# Mutations in a nanobody directed at a Holliday junction resolvase

The target was a Holliday junction resolvase from Paenibacillaceae, possibly a single domain of it.

Target sequence: MQKLNIVGIPPTLNEVKRMHYMIQAKEKKRWEQLVRIEVKVQKLQPIDKPVIVTYRFHFKDERRRDPDGYAYSAKAIQDGLVKSGILSDDSFRYVKELRIAEGERRKVAGITIEMEEVA

Starting nanobody, numbered sequentially along the chain: QVQLVESGGGSVQPGGSLRLSCVVSGYTFTASYIGWFRQVPGKGLEWVSGIIDFTGATYYADSVKGRFTISQDNAKNTVYLQMNSLKPEDTAMYYCAALMVPDDSDDLLEYWGKGTQVTVSS

This is the structural model for those sequences.
């Protein structure tokens, strides 16, 4: 199982809806390119087998949060993983399960992406 | 044209401190990573530390955790490596390097400085 650690959380769908469309495009590009950099820095290797992908969110506080609200944030990371070649594609043939999970409370919010090959 | 210029190297005794600087110019990017690498003659490059500009995320090799601190000053386009509790095994040529995406391309580009020497000896 490989893990990628990201500092920060991409915007949720509600946050994106409040942005001008040019800002939306810039944010999407920033997160995609951050993932491309992070996979290289953290020395992730391409995964050529079907996977279960878990997006584990580490928040700064205990406020109520709905997991489905963070699917858009996870998608920004997943698009970067596909473009960087870590994930071959994002169809059900390859990503068998996509999980949104709550992680630890931290001073700096972030995401741990866990990629487990299906045997 | 992106250029990286290191400075702050020198000679110190074991237990001493140095602060390296990496000044980045020609910079127009959506995201960048600045890393420090070191090389002892006859050995390969060893990654030391790195920082991502827009999240502030920092990374350290196990050999330097707790002794080295990477930071940035965006107003000066400068990344620093504060090296404390220096050991003889920290003696090396230190390079800064950048991973960047140009505004007009999807390519992930790599740029390197010329290096600055750090020598730790009695």
């Amino acid at each position: 199982m490989q893990k990628l650690n990201i500092v920060g959380i991409p915007p949720t769908l509600n946050e994106v809806k409040r942005m001008h469309y040019m800002i939306q495009a810039k944010e999407k590009k920033r997160w995609e390119q951050l993932v491309r950099i992070e996979v290289k820095v953290q020395k992730l290797q391409p995964i050529d087998k079907p996977v279960i992908v878990t997006y584990r969110f580490h928040f700064k506080d205990e406020r109520r949060r709905d997991p489905d609200g963070y699917a858009y944030s996870a998608k920004a990371i997943q698009d970067g993983l596909v473009k960087s070649g870590i994930l071959s594609d994002d169809s059900f043939r390859y990503v068998k399960e996509l999980r949104i999970a709550e992680g630890e409370r931290r001073k700096v919010a972030g995401i741990t992406i866990e990629m487990e090959e299906v045997a | 044209q992106v250029q990286l210029v290191e400075s702050g190297g020198g000679s110190v005794q074991p237990g001493g401190s140095l602060r390296l600087s990496c000044v980045v110019s020609g910079y127009t990017f959506t995201a960048s990573y600045i890393g420090w690498f070191r090389q002892v003659p006859g050995k390969g490059l060893e990654w030391v530390s790195g920082i991502i500009d827009f999240t502030g995320a920092t990374y350290y090799a196990d050999s330097v955790k707790g002794r080295f601190t990477i930071s940035q000053d965006n107003a000066k386009n400068t990344v620093y490596l504060q090296m404390n509790s220096l050991k003889p095994e920290d003696t090396a040529m230190y390079y800064c390097a950048a991973l960047m995406v140009p505004d007009d391309s999807d390519d992930l580009l790599e740029y390197w400085g010329k290096g600055t020497q750090v020598t730790v000896s009695s």

All structures and binding effects described here were computed, and would need to be confirmed by experiment.

## F to Y at position 54

Changing F to Y at position 54, in CDR2, was predicted to weaken binding. The phenylalanine had rested against target R30, W31 and L34. The variant could not be placed reliably, so any penalty from the added hydroxyl remained conjecture.

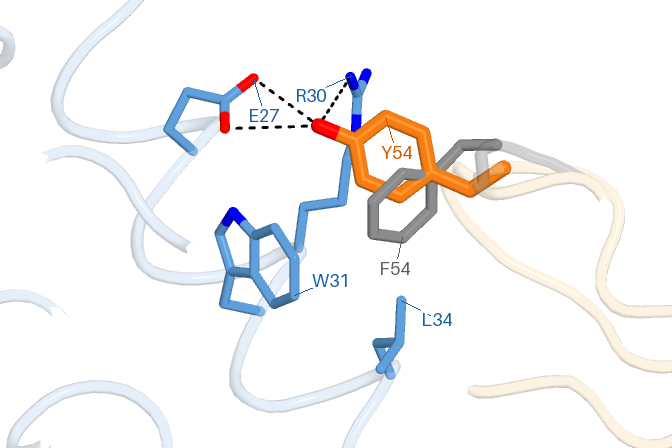
F to Y at position 54, with the old side chain in gray, the new in orange, and target E27, R30, W31 and L34 in blue. Dashes in these pictures mark polar contacts in a single prediction; the text follows the consensus of the predictions, so the two can differ.

## F to S at position 29

Mutating F to S at position 29, in CDR1, strengthened predicted binding greatly. The phenylalanine had made no stable target contact, and serine only grazed target Q33. However, binder T30 gained a backbone hydrogen bond to target R30, and binder D106 a salt bridge to target R36. Removing the bulky ring may have let the loop settle closer. This variant became the working design.

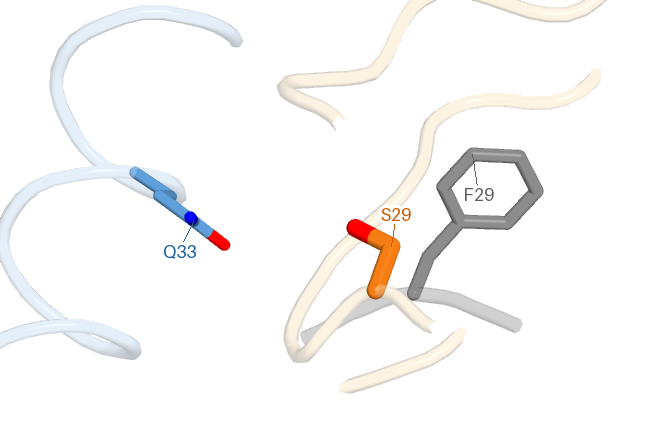
F to S at position 29, beside target Q33.

## Y to L at position 59

A large loss of predicted binding followed Y to L at position 59, in CDR2. The tyrosine had hydrogen-bonded to target E38 while lying against target V41. Leucine cannot supply that bond, a plausible cause, although the variant yielded no dependable model.

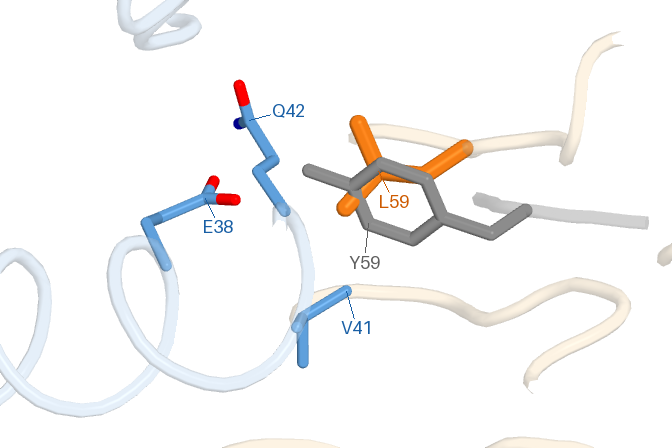
Y to L at position 59, with target E38, V41 and Q42.

## T to I at position 30 and A to P at position 57

Together, T to I at position 30 and A to P at position 57 were predicted to weaken binding severely. In CDR1, isoleucine touched target K29 and R30 but lacked the threonine's hydrogen bonds to target R30 and Q33. In CDR2, proline kept the alanine's contact with target V7. Either the lost bonds or a constrained backbone could have been responsible.

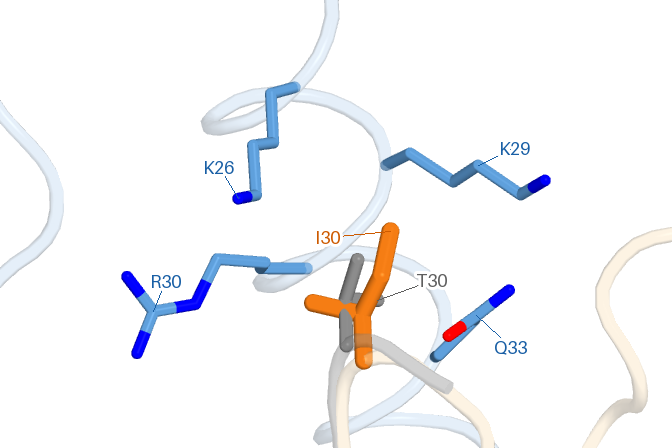
T to I at position 30, with target K26, K29, R30 and Q33.

## Y to W at position 59

Y to W at position 59 weakened predicted binding. Tryptophan merely brushed target E38, without the tyrosine's hydrogen bond or its contact with target V41, and binder T55 came away from target V7. An aromatic ring alone was apparently insufficient.

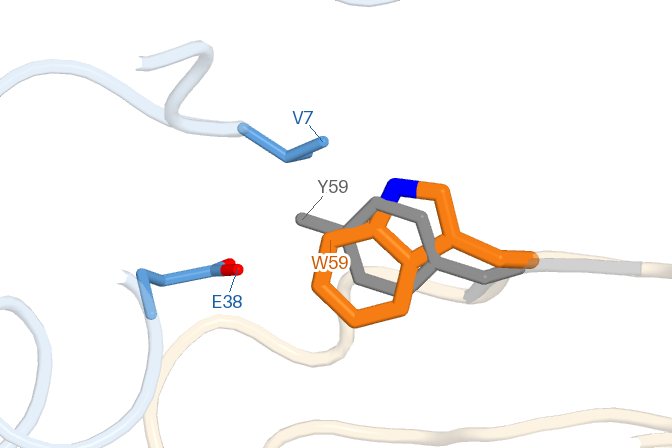
Y to W at position 59, with target V7 and E38 and the old binder superimposed on the new pose.

## A to R at position 57

With A to R at position 57, predicted binding was essentially unchanged. Like alanine, arginine lay against V7 on a target strand, and its charge found no partner. The mutation was not retained.

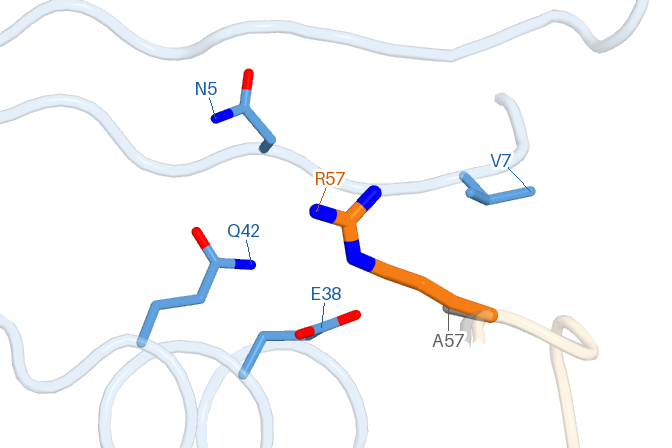
A to R at position 57, with target N5, V7, E38 and Q42.

## T to S at position 55 and L to Y at position 99

Combining T to S at position 55 with L to Y at position 99 was predicted to weaken binding sharply. In CDR2, serine, which lacks threonine's methyl group, lost the contacts with target V7 and L34. In CDR3, tyrosine met target I37 and V41, whereas leucine had met target K40. Binder I52 also lost contact with target I37 and E38. Shrinking residue 55 may have loosened the hydrophobic packing, but its effect was not isolated.

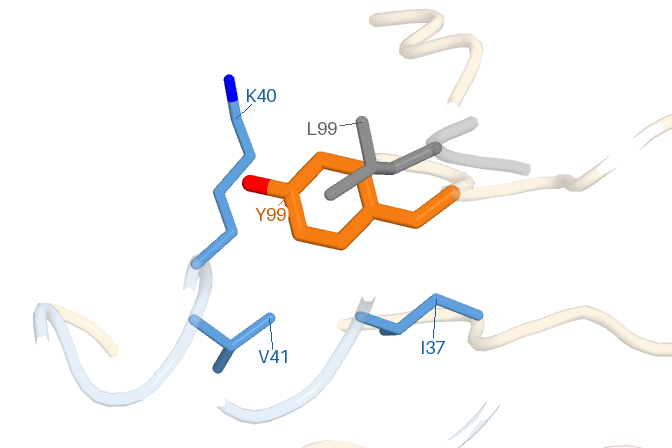
L to Y at position 99, with target I37, K40 and V41.

## A to H at position 31

Predicted binding became much weaker with A to H at position 31, in CDR1. Alanine had sat lightly among target R30, Q33, L34 and I37. Histidine engaged only target R30, with which binder T30 lost its contact and backbone hydrogen bond. The ring was probably too large for this space.

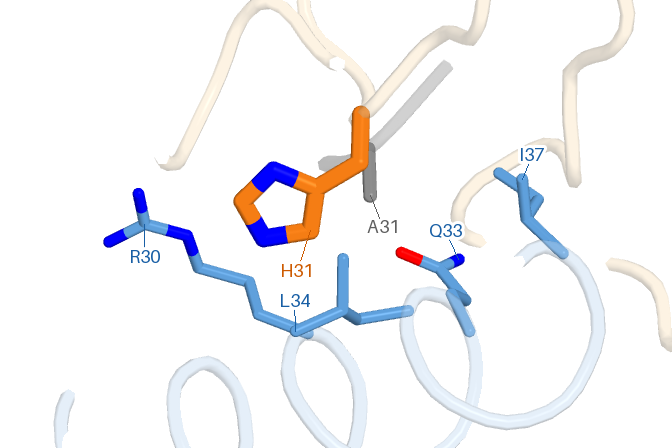
A to H at position 31, with target R30, Q33, L34 and I37.

## T to Q at position 30

The mutation T to Q at position 30 was predicted to strengthen binding. Threonine had hydrogen-bonded to target R30 and Q33. Glutamine spread across target K29, R30 and Q33, with a backbone hydrogen bond to the last. Binder V101 also gained a backbone hydrogen bond to target Q33 and contact with target R36. The longer polar side chain seemed to suit this polar helical surface, and it joined the working design.

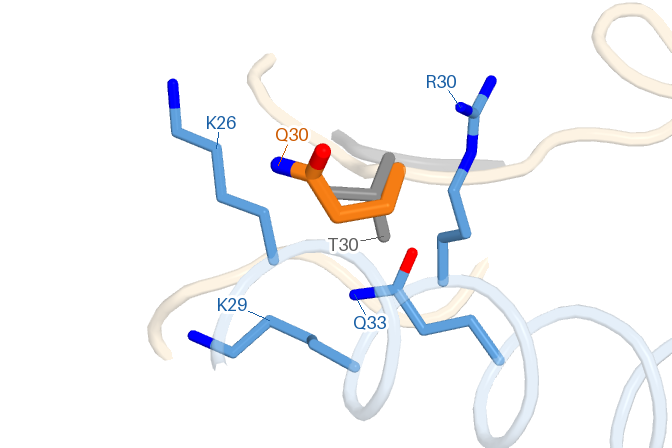
T to Q at position 30, with target K26, K29, R30 and Q33.

## Y to R at position 59

Replacing Y with R at position 59 weakened predicted binding considerably. Arginine formed a salt bridge with target E38 and a hydrogen bond to the backbone of target N5, but gave up the tyrosine's contact with target V41 and its hydrogen bond to target Q42. Charge pairing apparently could not replace a ring and hydroxyl that served both nonpolar and polar neighbors.

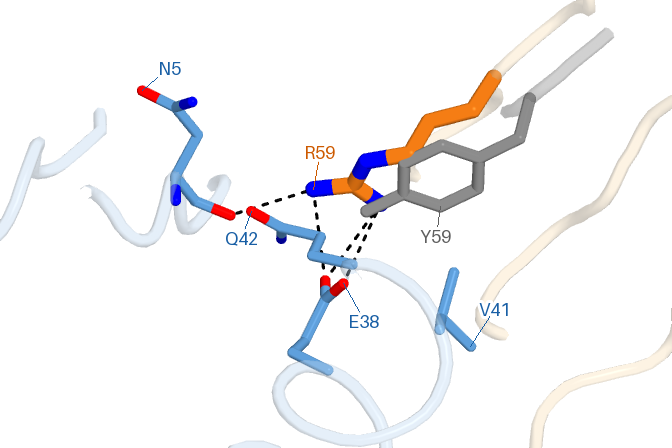
Y to R at position 59, with target N5, E38, V41 and Q42.

## F to L at position 54 and L to V at position 108

The variant pairing F to L at position 54 with L to V at position 108 was predicted to bind far more weakly. Binder F54 had covered target R30, W31 and L34, and L108, in CDR3, had touched target K40. Both side chains became smaller, but no trustworthy pose emerged and their effects could not be separated.

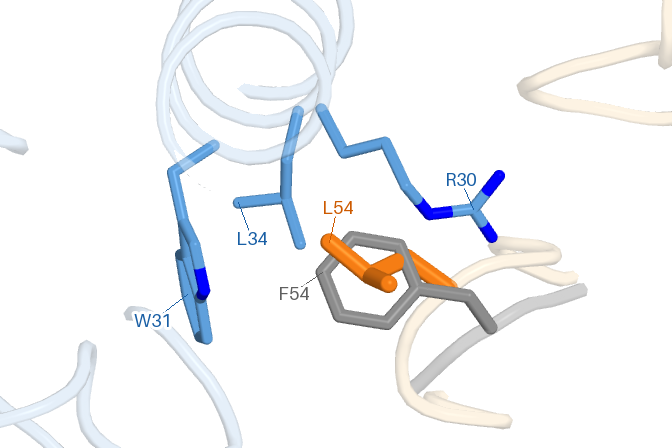
F to L at position 54, with target R30, W31 and L34.

## A to P at position 31 and L to Y at position 99

Introduced together, A to P at position 31 and L to Y at position 99 strengthened predicted binding. Proline lay against target R30 and Q33, giving up the alanine's backbone hydrogen bond to target Q33 and contact with target L34. Tyrosine kept the leucine's contact with target K40 and added target V41. Binder S29 gained hydrogen bonds to target R30, and binder E110 a salt bridge to target K40. Proline may have steadied CDR1 while tyrosine covered more of the helix, though neither could be credited alone. Both entered the working design.

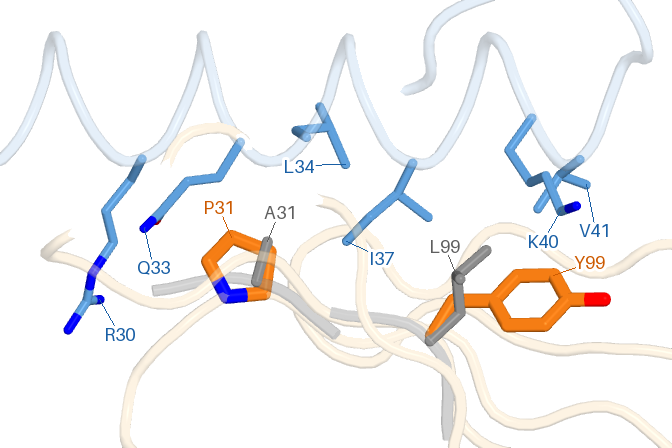
A to P at position 31 and L to Y at position 99, with target R30, Q33, L34, I37, K40 and V41.

## A to R at position 57 and Y to W at position 59

A to R at position 57, joined by Y to W at position 59, was predicted to weaken binding greatly. Arginine stayed against target V7, adding a salt bridge to target E38 and a hydrogen bond to the backbone of target N5. Tryptophan touched target E38 and V41 but lacked the tyrosine's hydrogen bonds to target E38 and Q42. The new bonds apparently did not offset these losses and others in CDR1 and CDR3.

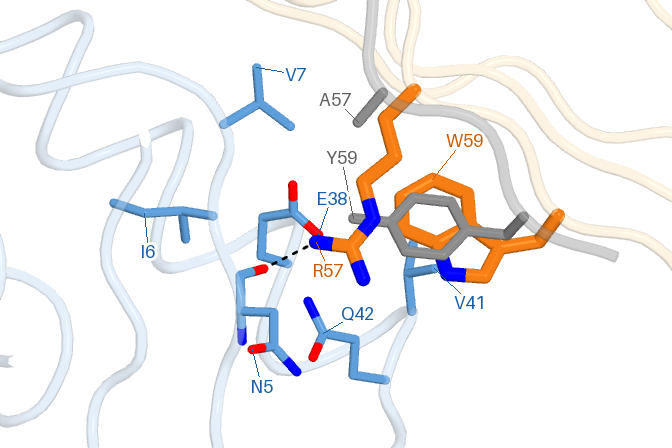
A to R at position 57 and Y to W at position 59, with target N5, I6, V7, E38, V41 and Q42.

## A to R at position 57, revisited

On its own, A to R at position 57 now weakened predicted binding sharply. Contact with target V7 persisted, but binder S29 lost a hydrogen bond to target R30, and binder Q30 and V101 lost interactions with target Q33. Local contacts did not explain this. The mutation's earlier neutrality suggested that its cost depended on the rest of the binder.

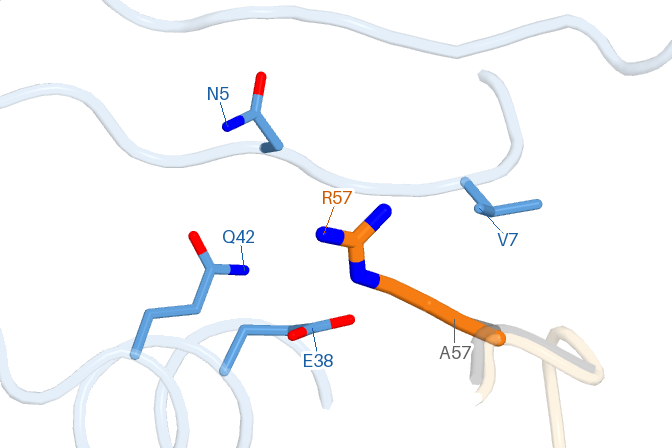
A to R at position 57, with target N5, V7, E38 and Q42.

## F to R at position 54

Predicted binding held about level after F to R at position 54. Arginine kept contact with target R30, despite their like charges, and traded the phenylalanine's contacts with target W31 and L34 for a salt bridge to target E27. These effects may have cancelled. The working design kept F54.

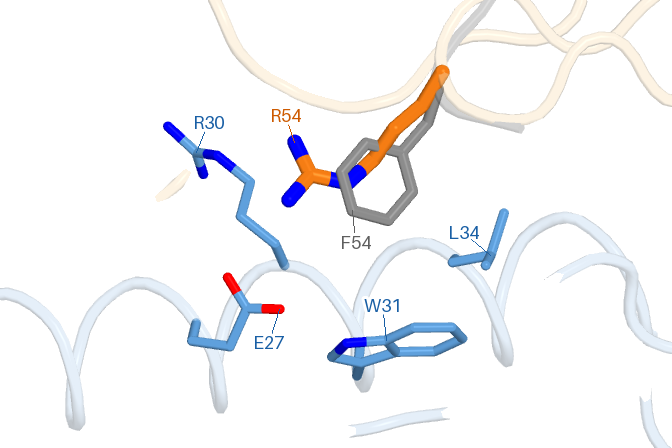
F to R at position 54, with target E27, R30, W31 and L34.

## P to W at position 31

Changing P to W at position 31 was predicted to weaken binding severely. Proline had fitted against target R30 and Q33, whereas the tryptophan variant could not be positioned with confidence. As with histidine, excess bulk was the likely cause.

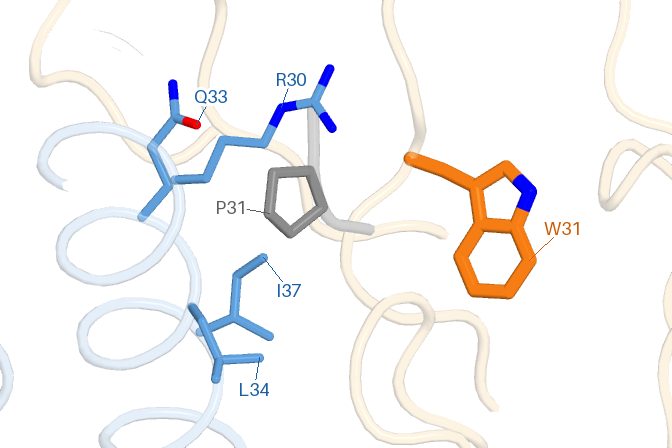
P to W at position 31, with target R30, Q33, L34 and I37 and the variant superimposed on the earlier design's pose.

## L to R at position 108

Much weaker binding was predicted for L to R at position 108. Leucine had nestled among target R36, I37 and K40. Arginine found no lasting contact, and the nanobody shifted on the target. Repulsion from the basic residues flanking target I37 was a plausible explanation.

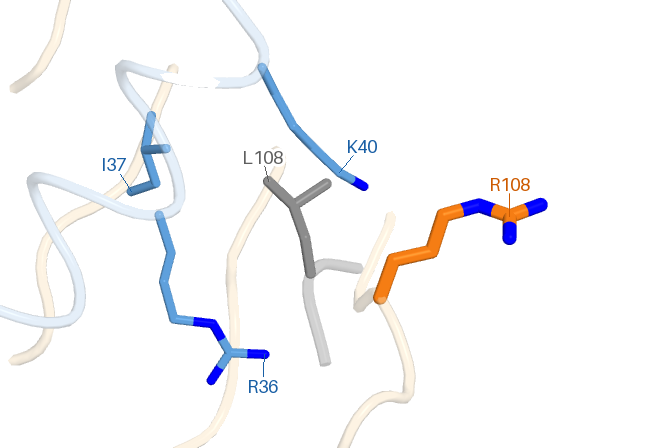
L to R at position 108, with target R36, I37 and K40.

## Y to K at position 99

Y to K at position 99 also weakened predicted binding greatly. The tyrosine's contacts with target K40 and V41 gave way to a glancing touch on target I37. Lysine offered less hydrophobic surface and was probably disfavored near the positive charge of target K40.

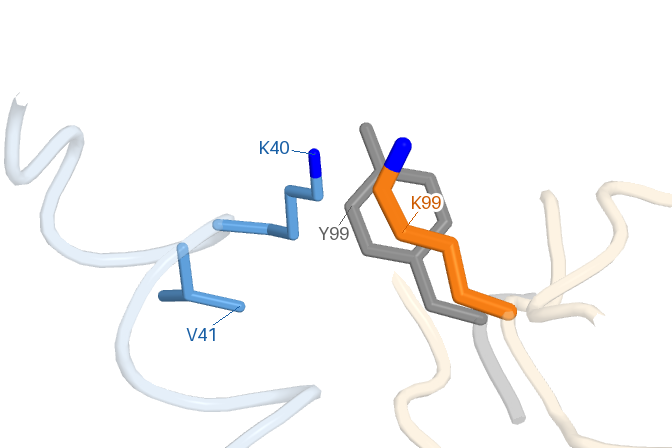
Y to K at position 99, with target K40 and V41.

## The final design and the target's preferences

The best design carried F to S at position 29, T to Q at 30, A to P at 31 and L to Y at 99. It was predicted to bind much more strongly than the starting nanobody, with moderate confidence in the modelled interface.

Final sequence: QVQLVESGGGSVQPGGSLRLSCVVSGYTSQPSYIGWFRQVPGKGLEWVSGIIDFTGATYYADSVKGRFTISQDNAKNTVYLQMNSLKPEDTAMYYCAAYMVPDDSDDLLEYWGKGTQVTVSS

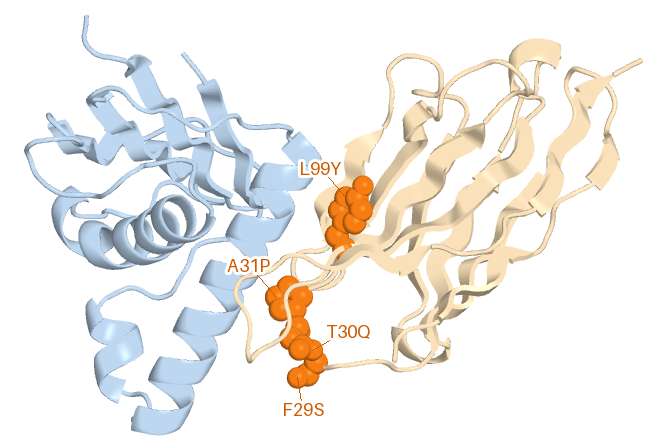
The final complex, with the target in pale blue, the binder in pale orange and the side chains that differ from the start as orange spheres.

The modelled interface centered on the target's helical stretch from K29 to Q42. Against target R30 and Q33, the predictions favored a small polar residue at binder position 29, glutamine at 30 and a compact residue at 31. Binder Y33, I52 and T55 covered the hydrophobic patch of target V7, L34, I37 and V41, although their individual importance was untested. Tyrosine was preferred at binder position 59, where it combined packing with hydrogen bonds to target E38 and Q42. Position 54 accepted phenylalanine or arginine, and alanine was the safest choice at 57. Near target R36, I37, K40 and V41, the predictions favored uncharged, hydrophobic side chains such as binder Y99 and L108, while acidic binder D106 and E110 paired with target K83 and K40.

On these predictions, a binder should avoid bulky rings at positions 29 and 31, tyrosine at 54, arginine at 57, replacement of Y59, and positive charge at 99 or 108.